# Shaping a minibinder against a PAS domain-containing protein

The target, a PAS domain-containing protein from Hamiltonella: MSQMHFNPKDISNQIIYHLTPHPHPHHIRDKVSRYLYMNPAMAELLNVPKGVPVEGKRLSEIKTDTSEFFEGIKKQEERVIQKETAVSLLITANFGKENRLQPYIFDIHPFFDETGQLVGTLAEARQCQFFSLLDYIQGKSPKTLGSFDEREIKVL

The starting binder, 91 residues long: SLDEMIKALLIALVAVFSAIKDPKAKKKKEKYAKKLNRLLFEEDYDEFIKTAEEAKKAVKNSPGISDKQKKIIKKILDKLIELAKKMKAQQ

Binder helix 2 lies against a target helix bearing E68, F69 and G72, and against the target strand from L89 to T92. The binder loop that follows reaches target K75 and R79. Binder helix 1 covers a hydrophobic patch formed by target L90, P103, C128 and F130, while helix 4 meets the end of the target chain.

All structures and binding effects here are model predictions, and none is an experimental finding. Every change is made to the binder, each round building on the best design so far.

## Helices 1 and 2 and their surroundings

Problem 1. Binder F41 rests on target F69, G72 and L89 to I91. Binder E43 forms salt bridges with target K75 and R79, and binder K79 grazes target V155. Is binding impaired by F41D, E43R and K79R together?

Solution. Yes, predicted binding is severely impaired, and the starting design stays. No reliable pose emerges. Plausibly, aspartate buries a charge in a greasy site while R43 faces like charges, but neither change is tested alone.

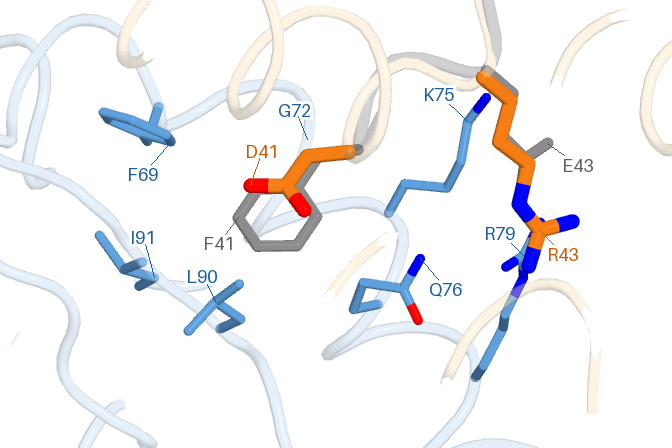
F41D and E43R laid onto the earlier pose near target F69, K75 and R79, with old side chains gray, new ones orange and target residues blue. Only one of the repeated predictions is pictured each time, with dashes for its possible hydrogen bonds; the description keeps to bonds found in a majority of the models.

Problem 2. Binder A12 only brushes target L133. Is the A12Y variant worse at binding than the best design so far?

Solution. No, it is predicted to be equivalent, and is not kept. The tyrosine reaches target F148, but the pose shifts and binder L10 leaves target L90, so gains and losses may cancel.

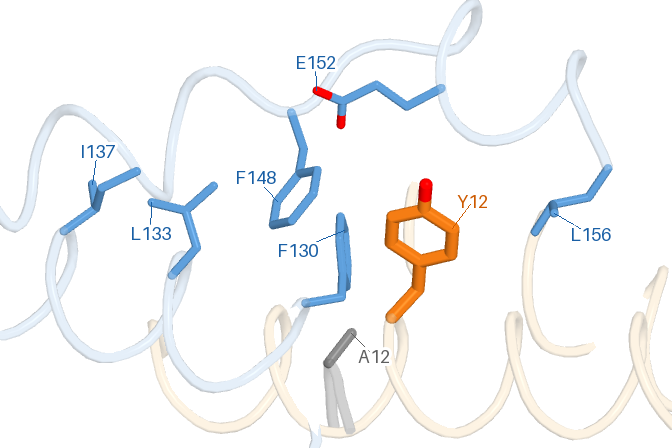
A12Y among target L133, I137, F148 and L156.

Problem 3. Binder R38 lies against target E68 and F69, forming a salt bridge with E68. Could R38D weaken the interaction?

Solution. Yes, it is expected to weaken it greatly, so R38 stays. Aspartate retains the F69 contact but loses the bridge, and binder N37 slips off target F69. Placing a negative charge beside E68 probably adds repulsion.

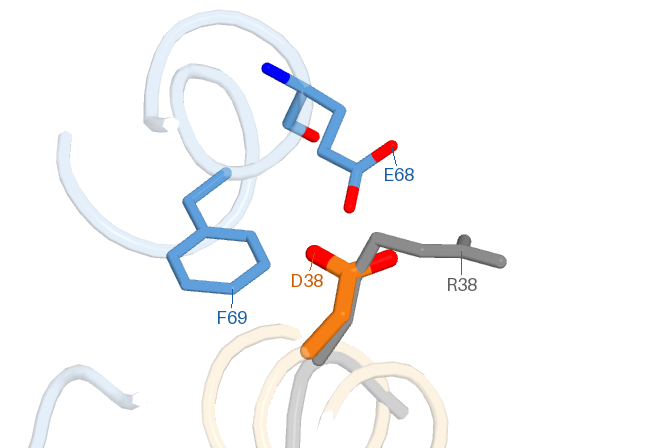
R38D beside target E68 and F69.

Problem 4. Binder M5 grazes target V155, and binder L9 packs against it. Binder K34 pairs with target D65 and E68, hydrogen-bonds to the D65 backbone and touches F69. Is binding impaired by M5Q, L9M and K34R?

Solution. Not at all; predicted binding is enhanced, and all three carry forward. In a shifted pose, Q5 meets target T144, and M9 meets target T144, L145 and F148. R34 keeps the salt bridges and backbone bond, as suits a broad positive group between acids. No single change can take the credit.

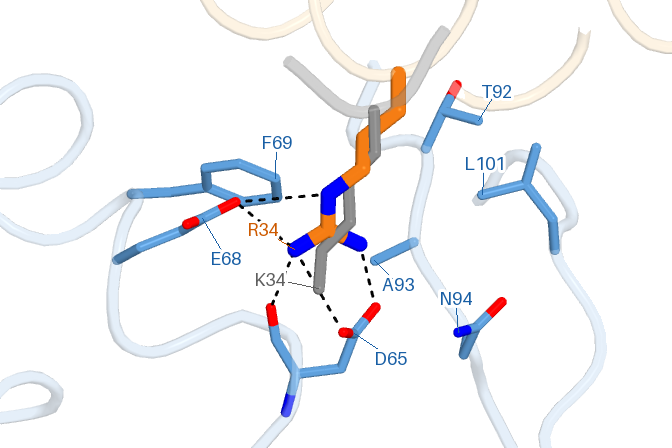
K34R with target D65, E68, F69 and L101.

## Around target L101, and the binder's far end

Problem 5. Binder E30 leans on target L101. Is the E30Y variant worse at binding than the best design so far?

Solution. Yes, it is predicted to be worse, and is dropped. Tyrosine still touches L101, while binder A15 loses target F130. A ring looks like a natural partner for leucine, but its bulk may disturb how the binder sits.

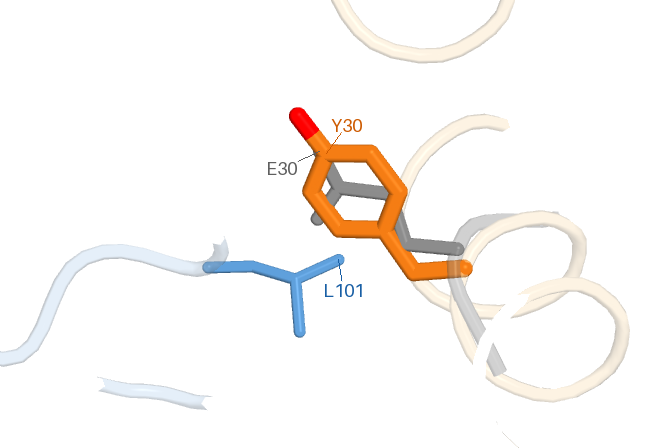
E30Y next to target L101.

Problem 6. Binder Q90, at the end of helix 4, has no lasting target contact. Could Q90A weaken the interaction?

Solution. Unlikely; the modelled interaction stays similar, and Q90 remains. Alanine makes no contact either, presumably because this position is too distant to matter.

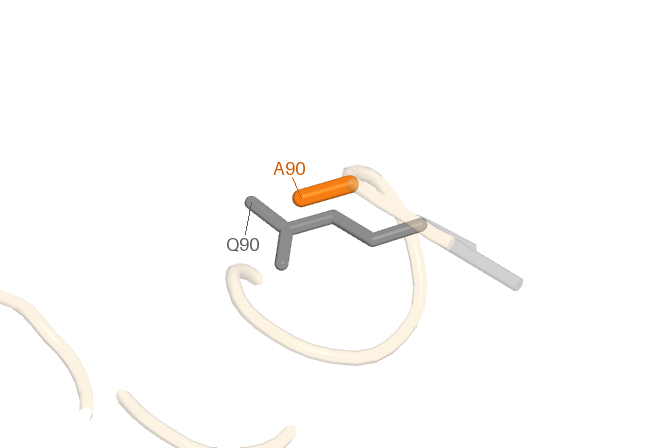
Q90A, with no target residue near enough to draw.

Problem 7. This round returns to binder E30 and its contact with target L101. Is binding impaired by E30F?

Solution. Yes, computed binding is heavily impaired, and E30 stays. Phenylalanine keeps the L101 contact, but binder R34 loses target F69, and binder N37 loses its packing against target I91 and T92. As with tyrosine, a rigid ring here seems to cost contacts elsewhere.

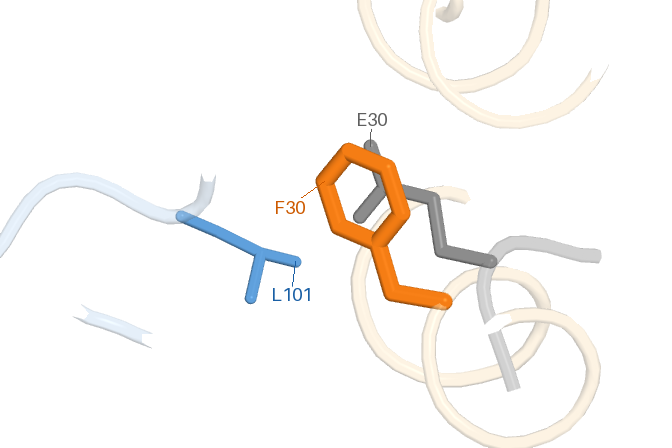
E30F next to target L101.

Problem 8. Binder R34 bridges to target D65 and E68, bonds to the D65 backbone and touches F69. Is the R34P variant worse at binding than the best design so far?

Solution. Yes, it is modelled as worse, and is set aside. Proline nestles against target F69, T92 and L101, but the salt bridges and hydrogen bond vanish. The packing probably cannot repay that loss, and proline may also strain helix 2.

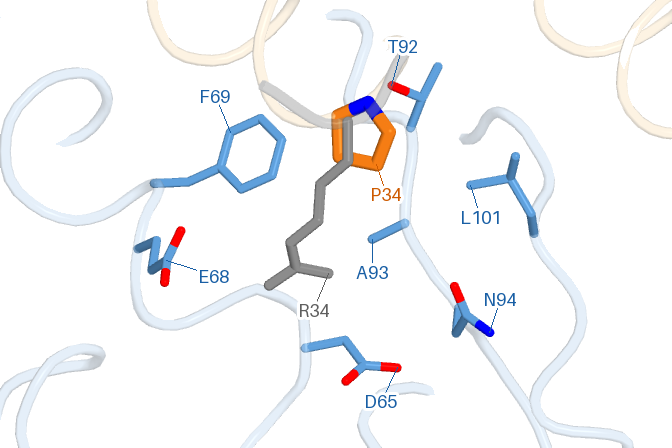
R34P among target D65, E68, F69, T92 and L101.

## The target strand and its neighboring helix

Problem 9. Binder K7 hydrogen-bonds to the backbone of target S88 and lies on L90. Binder E30 touches target L101, and the backbone of binder E42 bonds to target K75. Could K7Q, E30D and E42R weaken the interaction?

Solution. Yes, the prediction is a far weaker interaction, and none is kept. Without a trustworthy pose, contacts cannot explain why. Losing the lysine's reach, or bringing arginine near target K75, are both possible causes.

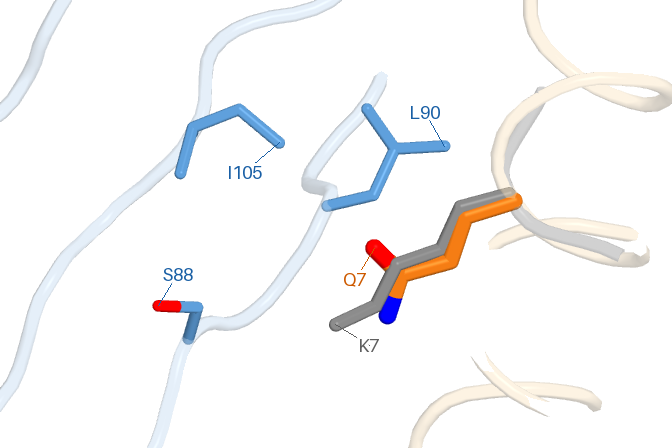
K7Q laid onto the earlier pose beside target S88, L90 and I105.

Problem 10. Binder F41 now sits against target F69, G72 and I73, its backbone bonded to target Q76. Is binding impaired by F41L?

Solution. Not at all; predicted binding is enhanced, and this becomes the best design so far. Leucine keeps F69, G72 and the Q76 bond, and trades I73 for target L89 and I91. Binder V14 gains target T92, and binder N37 regains F69. A smaller, branched hydrophobe apparently fits better between the target's helix and strand.

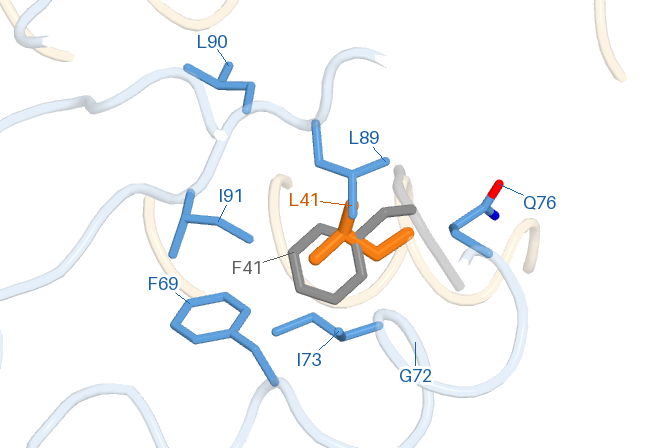
F41L among target F69, G72, I73, L89 and I91.

Problem 11. Binder Q5 skims target T144, binder E30 touches target L101, and binder D67 in helix 4 has no steady partner. Is the variant with Q5M, E30Q and D67P worse at binding than the best design so far?

Solution. No, it is computed to be equivalent, and is not adopted. The pose shifts, Q30 keeps L101, and neither M5 nor P67 holds a contact. This suggests that position 30 does not require a negative charge.

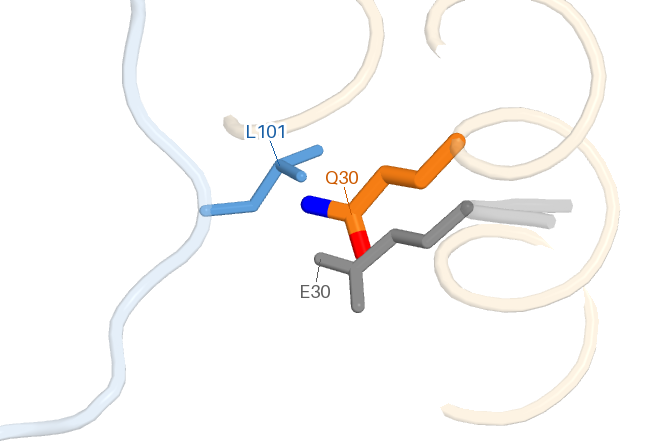
E30Q beside target L101.

Problem 12. Binder Q5, early in helix 1, makes only glancing contact with target T144. Could Q5L weaken the interaction?

Solution. Unlikely; it is expected to stay similar, and Q5 remains. The pose moves, and leucine, like methionine before it, finds no steady partner. Extra hydrophobicity seems to have little to work on here.

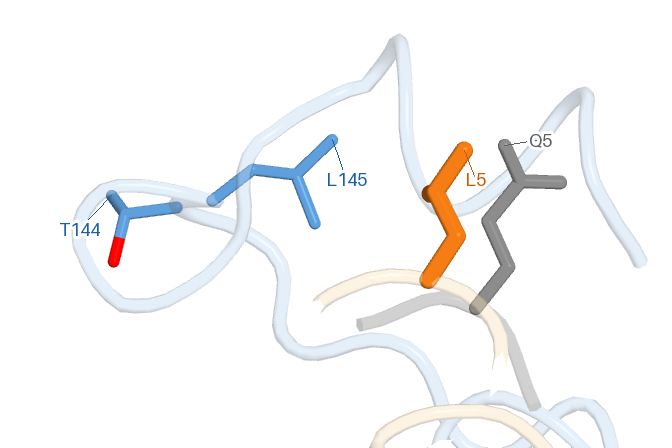
Q5L near target T144 and L145.

Problem 13. Binder V16 touches target L156. Binder N37 packs against target F69 and L90 to T92, hydrogen-bonding to L90 and T92. Binder R38 pairs with target E68 and touches F69. Is binding impaired by V16F, N37S and R38I?

Solution. No, predicted binding is preserved, though the changes are not kept. In a shifted pose, F16 finds target Y136, S37 retains the hydrogen bonds, and I38 holds F69 without the salt bridge. The harm from R38D may therefore owe more to its negative charge than to the missing bridge, although the other changes could be compensating here.

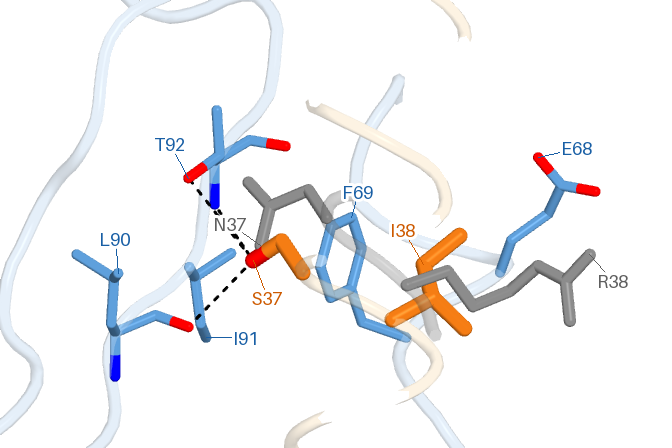
N37S and R38I with target E68, F69, L90 and T92.

## The rim of the interface

Problem 14. Binder A12 now just brushes target I137. Is the A12M variant worse at binding than the best design so far?

Solution. No, it is modelled as equivalent, and A12 stays. Methionine reaches target F148 and L156. As with tyrosine, there appears to be room for a large side chain but little reward for filling it.

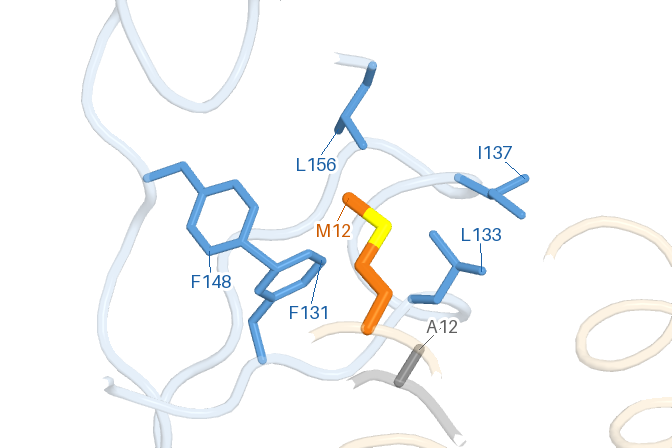
A12M among target I137, F148 and L156.

Problem 15. Binder Q5 and S18 lightly touch target T144 and L101, respectively, and the backbone of binder E42 bonds to target K75. Could Q5L, S18L and E42T weaken the interaction?

Solution. Yes, they are predicted to weaken it sharply, and are discarded. L18 presses on L101, while L5 and T42 have no lasting contacts. The pose shifts, with binder K7 losing its packing on target L90 and binder I11 losing target P103. Since Q5L alone is neutral, crowding at 18 or losing the acid at 42 is the likelier cause.

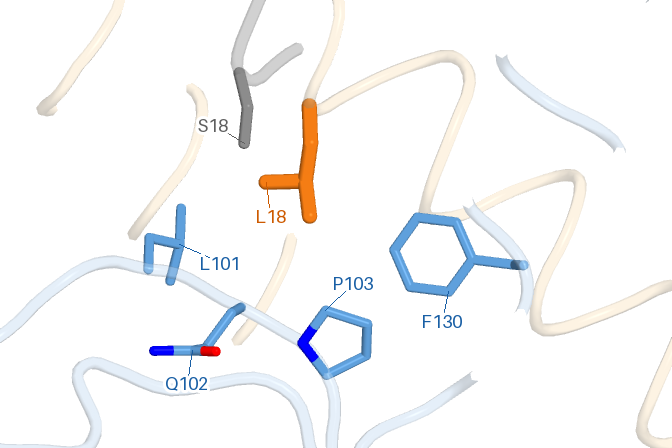
S18L near target L101, P103 and F130.

Problem 16. Binder Q5 grazes target T144, while binder E30 and I76 rest on target L101 and F148, respectively. Is binding impaired by Q5M, E30D and I76L?

Solution. No, computed binding is preserved, and the best design so far stands. The pose shifts, M5 has no steady partner, D30 keeps L101, and L76 only skims target L156. Tolerance of E30D here points toward K7Q or E42R as the trouble in round 9.

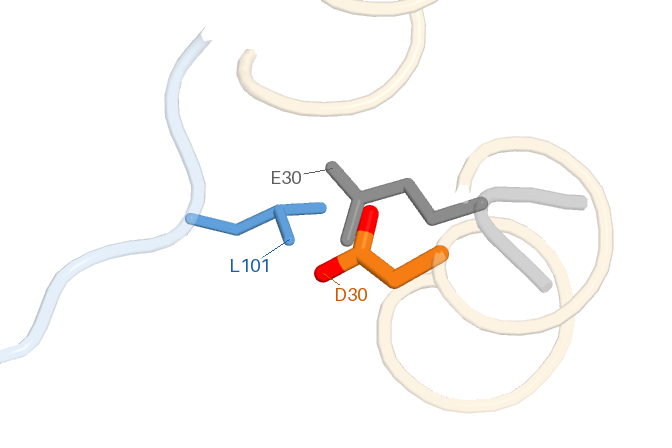
E30D beside target L101.

Problem 17. Binder K68, in helix 4, scarcely reaches target V155. Is the K68N variant worse at binding than the best design so far?

Solution. No, it is predicted to be equivalent, and K68 stays. Asparagine has no steady contact, which suggests that the lysine's light touch contributes little.

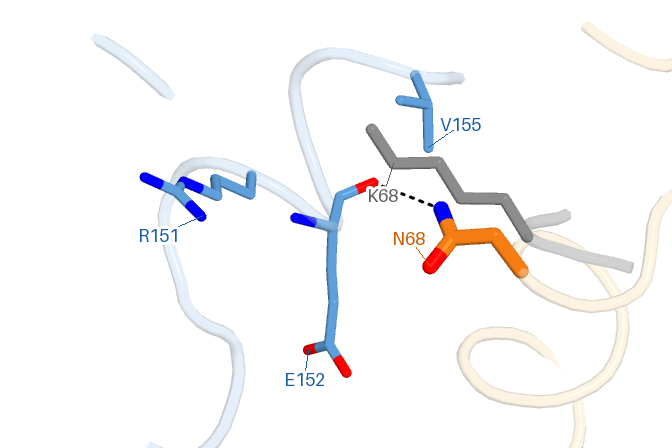
K68N near target R151, E152 and V155.

## The whole interface

The best design overall comes from round 10 and carries M5Q, L9M, K34R and F41L. It is predicted to bind far better than the start, with a confidently modelled interface.

Its sequence: SLDEQIKAMLIALVAVFSAIKDPKAKKKKEKYARKLNRLLLEEDYDEFIKTAEEAKKAVKNSPGISDKQKKIIKKILDKLIELAKKMKAQQ

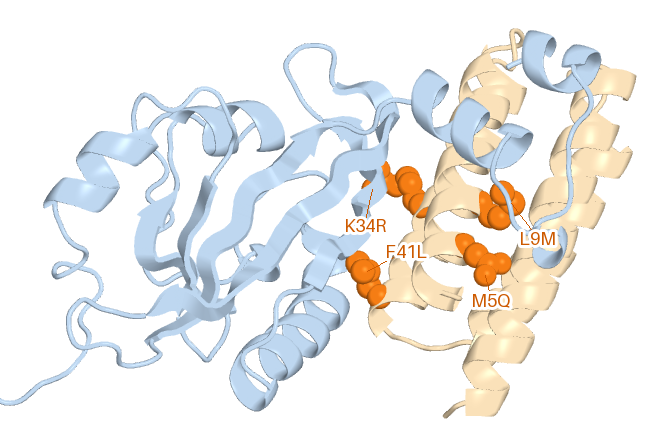
The final complex, with the target pale blue, the binder pale orange and side chains that differ from the start as orange spheres.

The predictions favor a binder anchored through helix 2. Position 41 suits a hydrophobe between target F69, L89 and I91, with leucine preferred to phenylalanine. Position 37 suits a small polar side chain that hydrogen-bonds to target L90 and T92. Arginines at 34 and 38 complement target D65 and E68, while glutamate at 43 complements target K75 and R79. On helix 1, binder K7, L10 and I11 cover target L90, though their separate contributions are untested.

The predictions disfavor an acid at binder position 38, proline at 34, and tyrosine or phenylalanine at 30, where smaller polar residues are tolerated. F41D, E43R, K7Q, S18L and replacements of E42 are suspect, but only as members of groups. Larger side chains at 12 and the later changes at 5, 68 and 90 bring no predicted gain. What the models favor most is a close fit at the center, with matching charges on either side.